An arginine on one of the target's helices is the landmark of this site, with a phenylalanine and a glutamate close by and a short strand alongside. The target is a STAS-like domain-containing protein from Lactobacillales, possibly one domain of a longer chain, and the binder is a nanobody. All structures and binding outcomes here come from computation, and none is an experimental measurement.

Target sequence: MVIIDVKKEIDFVNNNDSGLELNKTIKSFFDKGQRVIVSFNGITEVSSSFVNSAFIELLNDYSFSYIRENLGFKNSNKQINELIKNRFTFEISNVHSY

Starting nanobody: EVQLQASGGGFVQPGGSLRLSCAASGADFRLALMGWFRQAPGKEREFVSAIYWDDDGKHYYADSVKGRFTISRDNSKNTVYLQMNSLRAEDTATYYCAWRDALAAFDDYQYWGQGTQVTVSS

In silico complex, binder last:
Amino acid sequence: MVIIDVKKEIDFVNNNDSGLELNKTIKSFFDKGQRVIVSFNGITEVSSSFVNSAFIELLNDYSFSYIRENLGFKNSNKQINELIKNRFTFEISNVHSY
Amino acid sequence: EVQLQASGGGFVQPGGSLRLSCAASGADFRLALMGWFRQAPGKEREFVSAIYWDDDGKHYYADSVKGRFTISRDNSKNTVYLQMNSLRAEDTATYYCAWRDALAAFDDYQYWGQGTQVTVSS
Repeated sequence: MVIIDVKKEIDFVNNNDSGLELNKTIKSFFDKGQRVIVSFNGITEVSSSFVNSAFIELLNDYSFSYIRENLGFKNSNKQINELIKNRFTFEISNVHSY
Repeated sequence: EVQLQASGGGFVQPGGSLRLSCAASGADFRLALMGWFRQAPGKEREFVSAIYWDDDGKHYYADSVKGRFTISRDNSKNTVYLQMNSLRAEDTATYYCAWRDALAAFDDYQYWGQGTQVTVSS
């Protein structure tokens, strides 16, 4: 199990590129069989583009069942939690009917 | 604010059965994990069982209770149940229900009920 401190490891949390850096780091630990905790210590809000690229795009490579058993968050707040939960809930509810 | 009310404990003979209930209110149940833990006097609290609230209903058991205990949920009542069969003296403990956001750190249950006593003795 590893802890990623976003403020220490990522320069900012308001854009897609920073989210993709975090996504890559999470995947590298998943590939080593490590569970990952992401800490938002010192961060009060994040953008939807950051959340999408960092966390939601993990669904491209892993099932949601795997993600919720291997990815956790700490030192978060209501804004960050609601954004992440809303985005995952939307993606897994299969609203992409064709 | 999440509130959890555990009930259904009591005194039972070895081999008997009890059903525990945990009614939850004030929770965002999307992707949440509800768990049962137990603690005997002088021992550390231990995991018993957990269930997700989503449609998948994925659930888990400690090895010590597999085949004897069954966790279930009733989403219309915001309630989780623990059916305990073939009870043994070693199952004597205070049983606690706990709630964890699915996205919280894995052992970080944020809310706990007051507990309900289960006593298995002849």

Numbering runs sequentially along each chain rather than by an antibody scheme. That arginine is the target's Arg68. At the start, the binder's CDR2 loop meets Arg68 and Glu69, CDR1 reaches Phe64, Glu82, Lys85 and Asn86, and CDR3 pairs its backbone with Phe73 in the strand. Each design makes one substitution in the parent sequence, meaning the best so far, and is compared with it.

## Design 1: R100M

The predicted outcome of R100M is a less stable complex. The binder's Arg100, in CDR3, has no steady contact with the target, yet with methionine there the binder cannot be placed reliably. The contacts do not explain this, though arginine may support the loop's shape. The parent sequence stays.

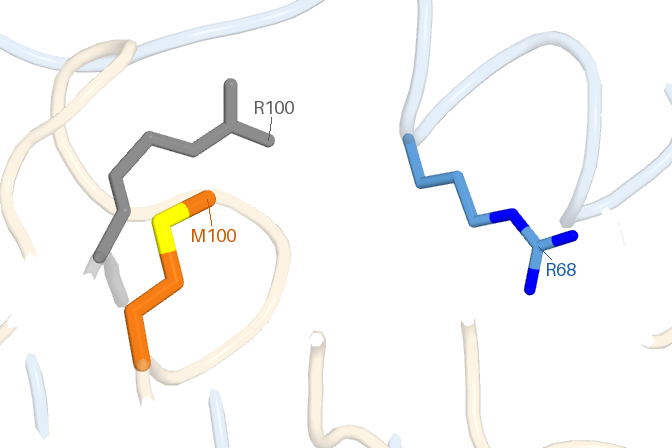
R100M near the target's Arg68, with the old side chain gray, the new one orange and target residues blue. Throughout, dashed lines are the polar contacts of just the one model drawn; the text counts only contacts that most of the models share.

## Design 2: L103K

Our model suggests that L103K greatly hinders recognition of the target. Leu103, in CDR3, packs against the target's Phe73, Ile84 and Lys85 and shares a backbone hydrogen bond with Phe73. With lysine, no dependable binding mode emerges, probably because a positive charge is costly in a greasy hollow beside Lys85. Leucine is retained.

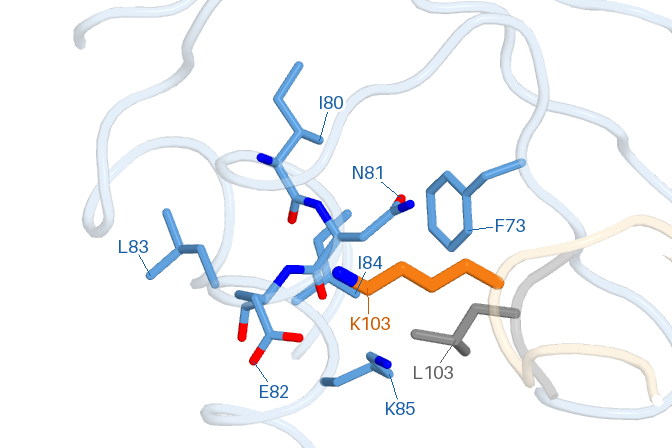
L103K laid onto the earlier design's pose, with target residues including Phe73, Ile84 and Lys85.

## Design 3: L33I

Carrying L33I, the nanobody probably binds about as well as the parent sequence. Neither isomer at this CDR1 position makes lasting contact with the target. The binder's Leu103 loses its packing on the target's Ile84 and Lys85, at no evident cost. The substitution is not adopted.

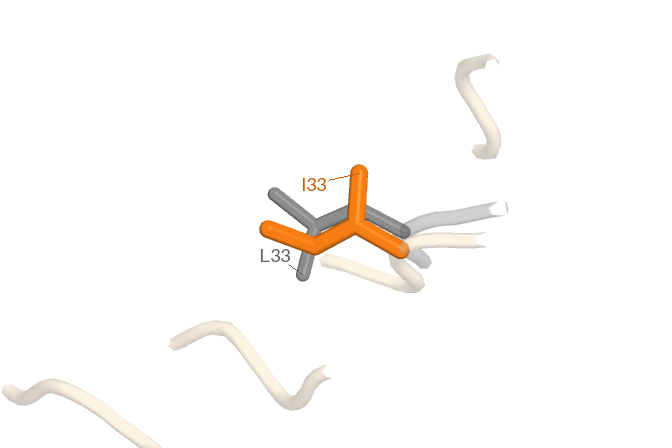
L33I, with no target residue close enough to be drawn.

## Design 4: K58N

According to the prediction, K58N leaves the binder's hold essentially unchanged. Lys58, in CDR2, hydrogen bonds to the target's Ser65 and forms a salt bridge with Glu69; asparagine keeps only the hydrogen bond. Elsewhere, the binder's Tyr52 gains a hydrogen bond to Glu69, while its Arg30 loses a salt bridge to Glu82. Lysine's charge appears dispensable, but the parent sequence stands.

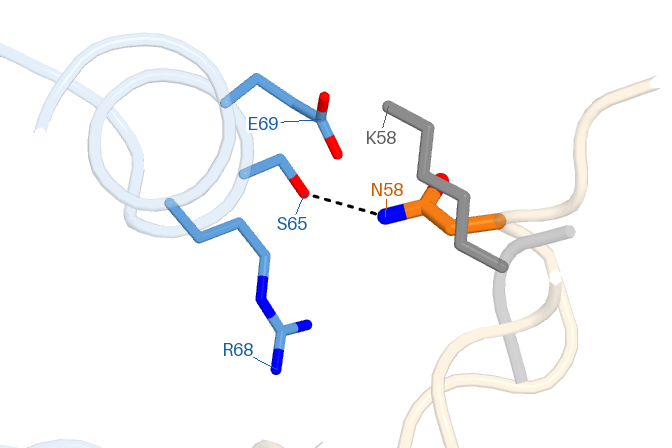
K58N beside the target's Ser65, Arg68 and Glu69.

## Design 5: F106N

The computed outcome of F106N is a destabilized complex. Phe106, in CDR3, lies across the target's Met1, Arg35, Ile37 and the stretch from Glu69 to Gly72. Asparagine leaves the binder's position uncertain, presumably because a small polar amide cannot cover the broad surface that a flat ring does. Phenylalanine stays.

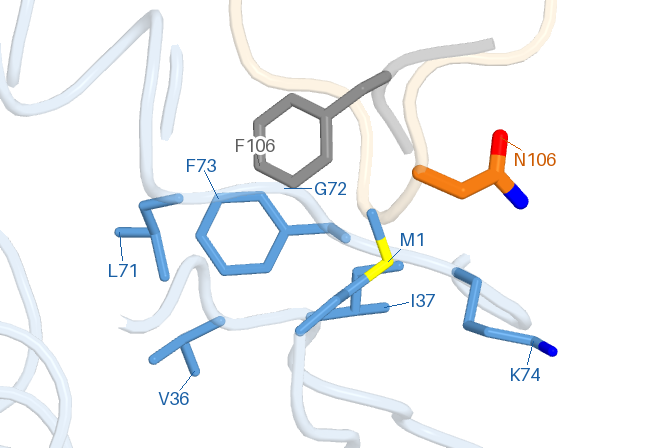
F106N laid onto the earlier design's pose, with target residues including Met1, Ile37, Leu71 and Gly72.

## Design 6: Y52D

Our model suggests that Y52D impairs recognition. Tyr52, in CDR2, rests against the target's Arg68, and with aspartate the model finds no convincing complex. An acid might seem a natural partner for arginine, but it gives up the ring's packing surface and brings negative charge near the target's Glu69. The substitution is dropped.

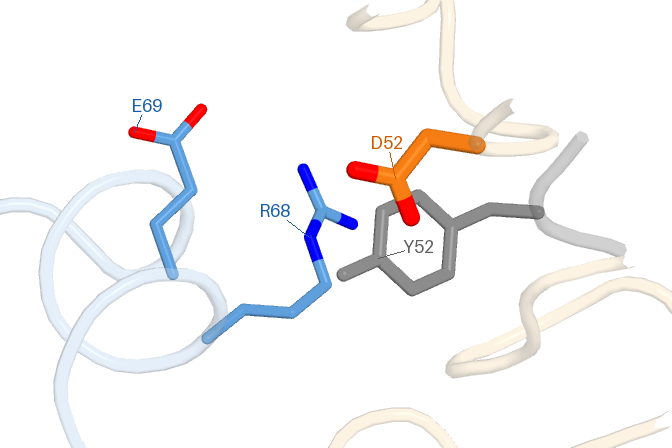
Y52D next to the target's Arg68 and Glu69.

## Design 7: K58E

With K58E, the nanobody is probably neither stronger nor weaker than the parent sequence. Glutamate keeps the hydrogen bond to the target's Ser65 and switches salt bridge partners, from Glu69 to Arg68. Packing on the target's Lys85 passes from the binder's Asp101 to its Arg30, and its Ala105 loses a backbone bond to Phe73. Either charge seems tolerated here, and the parent sequence is unchanged.

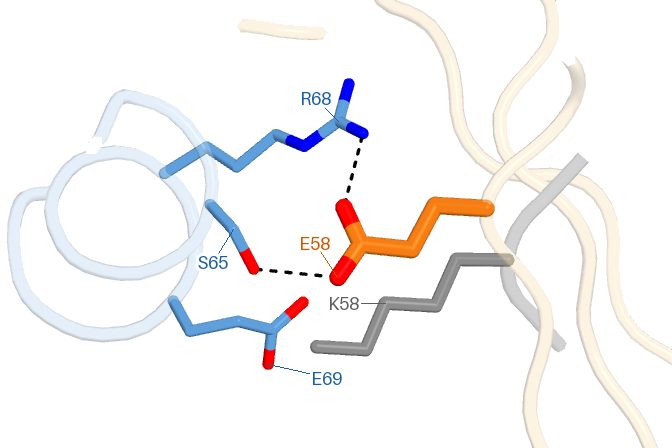
K58E with the target's Ser65, Arg68 and Glu69.

## Design 8: L103F

According to the prediction, L103F makes the binder better at holding the target. Phenylalanine preserves leucine's backbone bond to the target's Phe73 and its packing on Phe73 and Ile84, and now reaches Phe64, Arg68 and Phe88. It leaves Lys85, where the binder's Ala102 also replaces Asp101 as a packing partner. The ring likely fills this aromatic pocket more completely. This design becomes the parent sequence.

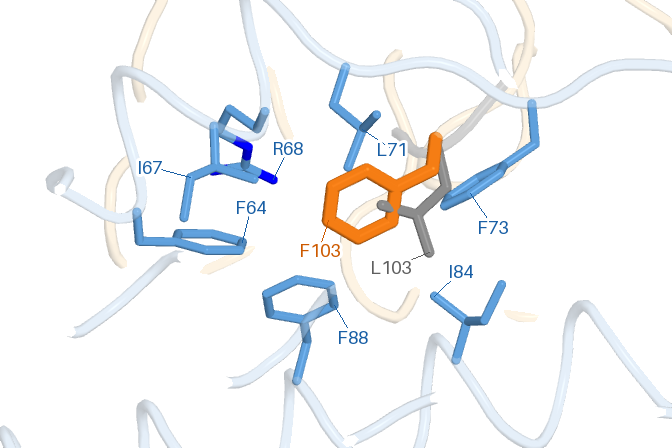
L103F among target residues including Phe64, Arg68, Phe73, Ile84 and Phe88.

## Design 9: Y52Q

The modelled outcome of Y52Q is a less stable complex. Glutamine still packs on the target's Arg68, as tyrosine does, and the binder's Leu31 gains contact with that arginine while Phe103 loses it. Since a neutral replacement also costs something, the tyrosine ring itself probably matters. Tyr52 is kept.

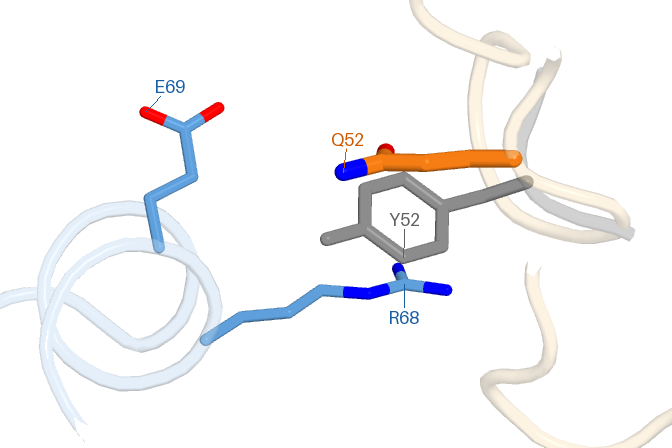
Y52Q beside the target's Arg68 and Glu69.

## Design 10: F103W

Our model suggests that F103W weakens recognition. Tryptophan keeps the backbone bond and most of phenylalanine's packing, but trades the target's Arg68 for Lys85, and the binder's Lys58 loses its bond to Ser65. The pocket seems to have a preferred size, with leucine too small to fill it and tryptophan too bulky to sit well. Phe103 remains.

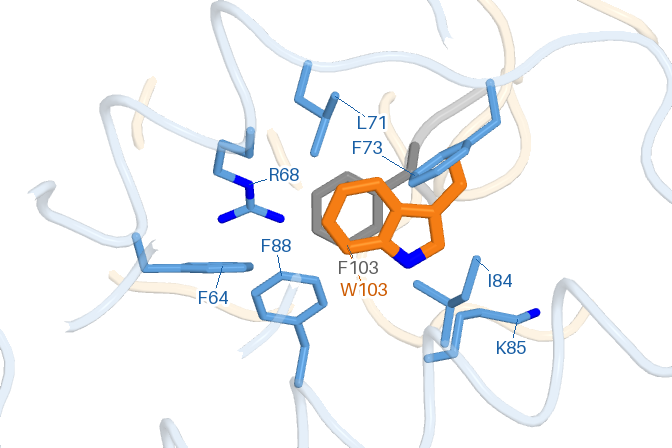
F103W among target residues including Phe64, Arg68, Phe73, Lys85 and Phe88.

## Design 11: K58G

Carrying K58G, the nanobody is probably a stronger binder than the parent sequence. By now Lys58 offers only its hydrogen bond to the target's Ser65, and glycine makes no steady contact at all. Contacts do not account for the gain; glycine may let CDR2 adopt a backbone shape less accessible to lysine, asparagine or glutamate. K58G joins L103F in the parent sequence.

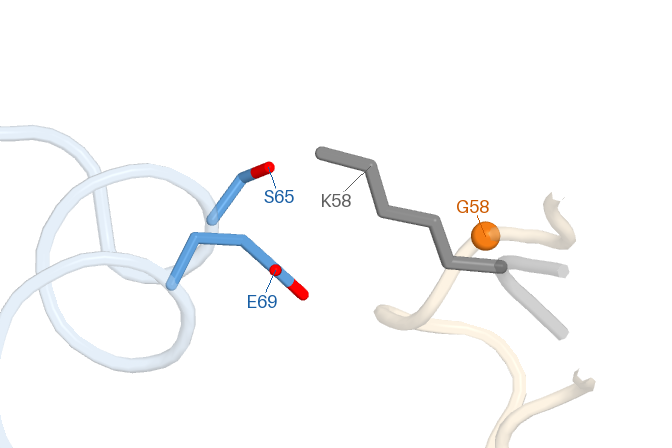
K58G near the target's Ser65 and Glu69.

## Design 12: R30S

According to the prediction, R30S loosens the binder's hold. Arg30, in CDR1, forms a salt bridge with the target's Glu82 and a hydrogen bond to Asn86, despite the like charge of Lys85 nearby. Serine only grazes Lys85, and new packing of the binder's framework Tyr60 on Glu69 does not compensate. Arginine's reach and charge appear useful, and it stays.

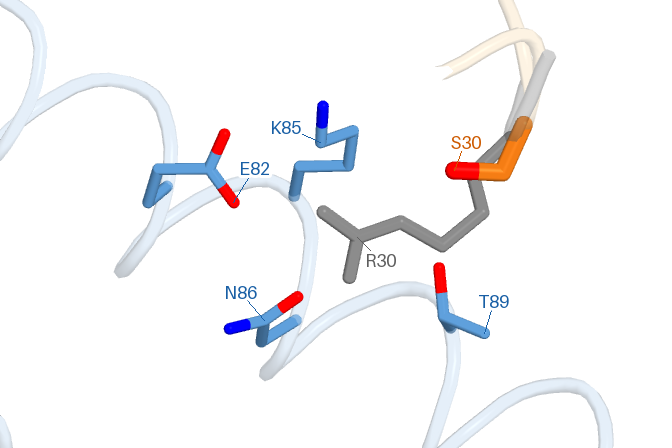
R30S facing the target's Glu82, Lys85, Asn86 and Thr89.

## Design 13: L31G

The predicted outcome of L31G is a far less stable complex. In the parent sequence, Leu31 of CDR1 packs on the target's Phe64, and its backbone hydrogen bonds to Arg68. Glycine merely brushes Arg68, and the binder's Tyr52 loses the hydrogen bond it now makes to Glu69. Leucine probably both covers nonpolar surface and steadies its neighbors, and it is retained.

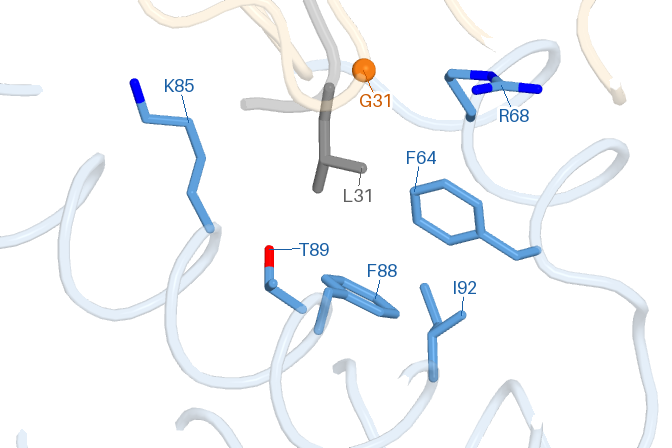
L31G with target residues including Phe64, Arg68 and Phe88.

## Design 14: Y52E

Our model suggests that Y52E severely hinders recognition. Glutamate packs on the target's Arg68 and adds a salt bridge to it, but tyrosine's hydrogen bond to Glu69 disappears, as does the backbone bond from the binder's Leu31 to Arg68. Taken with aspartate and glutamine, this suggests that a salt bridge is no substitute for the ring. The parent sequence stands.

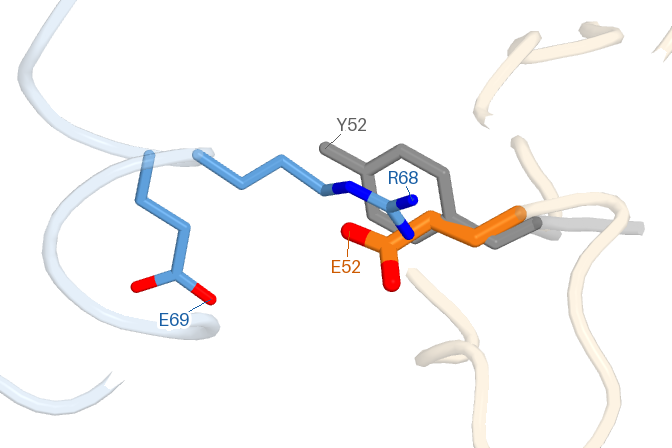
Y52E against the target's Arg68 and Glu69.

## Design 15: L31K

With L31K, the nanobody is probably a much weaker binder than the parent sequence. Leucine's contacts with the target's Phe64 and Arg68 give way to a complex too uncertain to interpret. Lysine would bring positive charge near the target's Arg68 and Lys85. Like the glycine result, this points to a need for nonpolar bulk, and Leu31 stays.

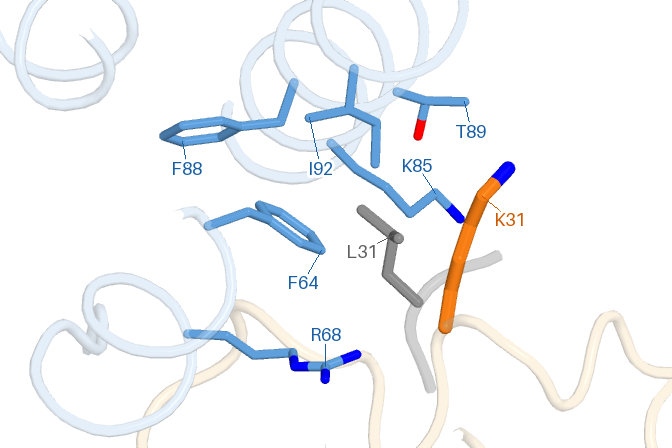
L31K with target residues including Phe64, Arg68 and Lys85.

## Design 16: D54W

According to the prediction, D54W makes the binder far worse at holding the target. Asp54, in CDR2, forms a salt bridge with the target's Arg68, whereas tryptophan packs on Phe64 and Ile92. The binder's Asp56 takes over the bridge, but Leu31 loses its backbone bond to Arg68 and contacts around Lys85 rearrange. The bulky ring may disturb the network centered on Arg68. Asp54 is kept.

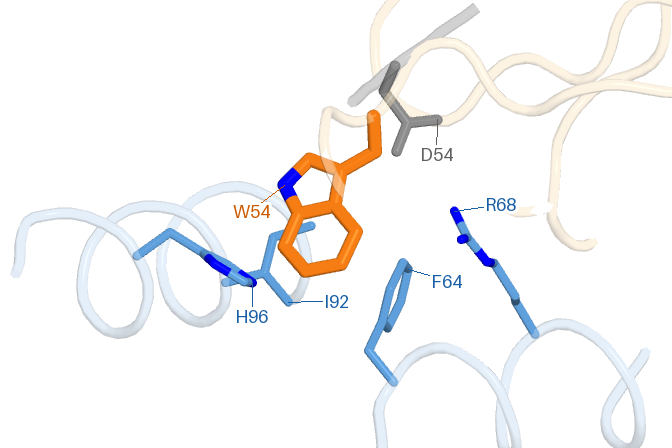
D54W near the target's Phe64, Arg68, Ile92 and His96.

## Design 17: D56L

The computed outcome of D56L is a more stable complex. Asp56, also in CDR2, only skims the target's Phe64, Arg68 and Ile92, while leucine packs on Phe64 and Ile92. Tryptophan at position 54 reaches the same patch, but leucine probably gains because it covers it with Asp54's salt bridge intact. The substitution is carried forward.

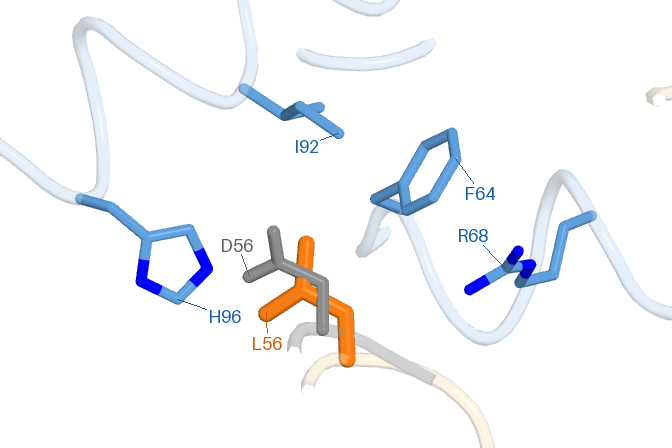
D56L near the target's Phe64, Arg68, Ile92 and His96.

## What the target asks of a binder

The best design combines L103F, K58G and D56L. It is predicted to bind far better than the starting nanobody, with a confidently modelled interface.

Final nanobody: EVQLQASGGGFVQPGGSLRLSCAASGADFRLALMGWFRQAPGKEREFVSAIYWDDLGGHYYADSVKGRFTISRDNSKNTVYLQMNSLRAEDTATYYCAWRDAFAAFDDYQYWGQGTQVTVSS

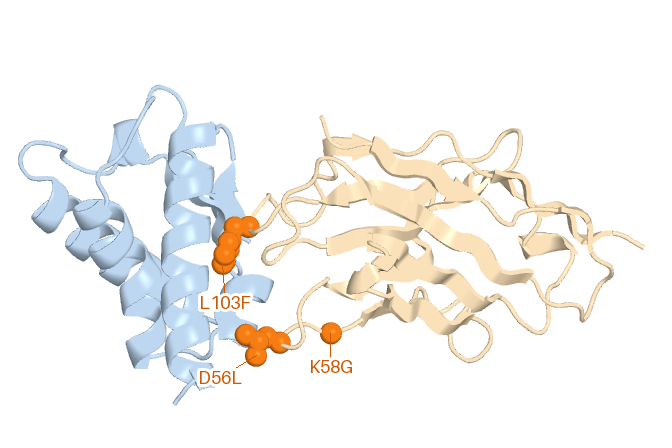
The whole final complex, with the target pale blue, the binder pale orange and side chains that differ from the start as orange spheres.

The predictions favor nonpolar side chains matched to their sites. The binder's Phe103 fills the pocket of the target's Phe64, Arg68, Phe73 and Phe88, while Phe106 covers the surface around Ile37 and Leu71. Leucines at binder positions 31 and 56 pack on Phe64, the latter also on Ile92. Backbone bonds from positions 103 and 105 tie CDR3 to the target's Phe73.

Around the target's Arg68, the predictions favor tyrosine at binder position 52, which also bonds to Glu69, and aspartate at 54. Arginine suits position 30, facing Glu82 and Asn86. Glycine at 58 and arginine at 100 are preferred despite lacking steady contacts.

The modelled results argue against lysine at 31 or 103, tryptophan at 54 or 103, an acid or amide in place of Tyr52, and shrinking the side chains at 30, 31 or 106. A new salt bridge or packing contact is not enough if it displaces a better one.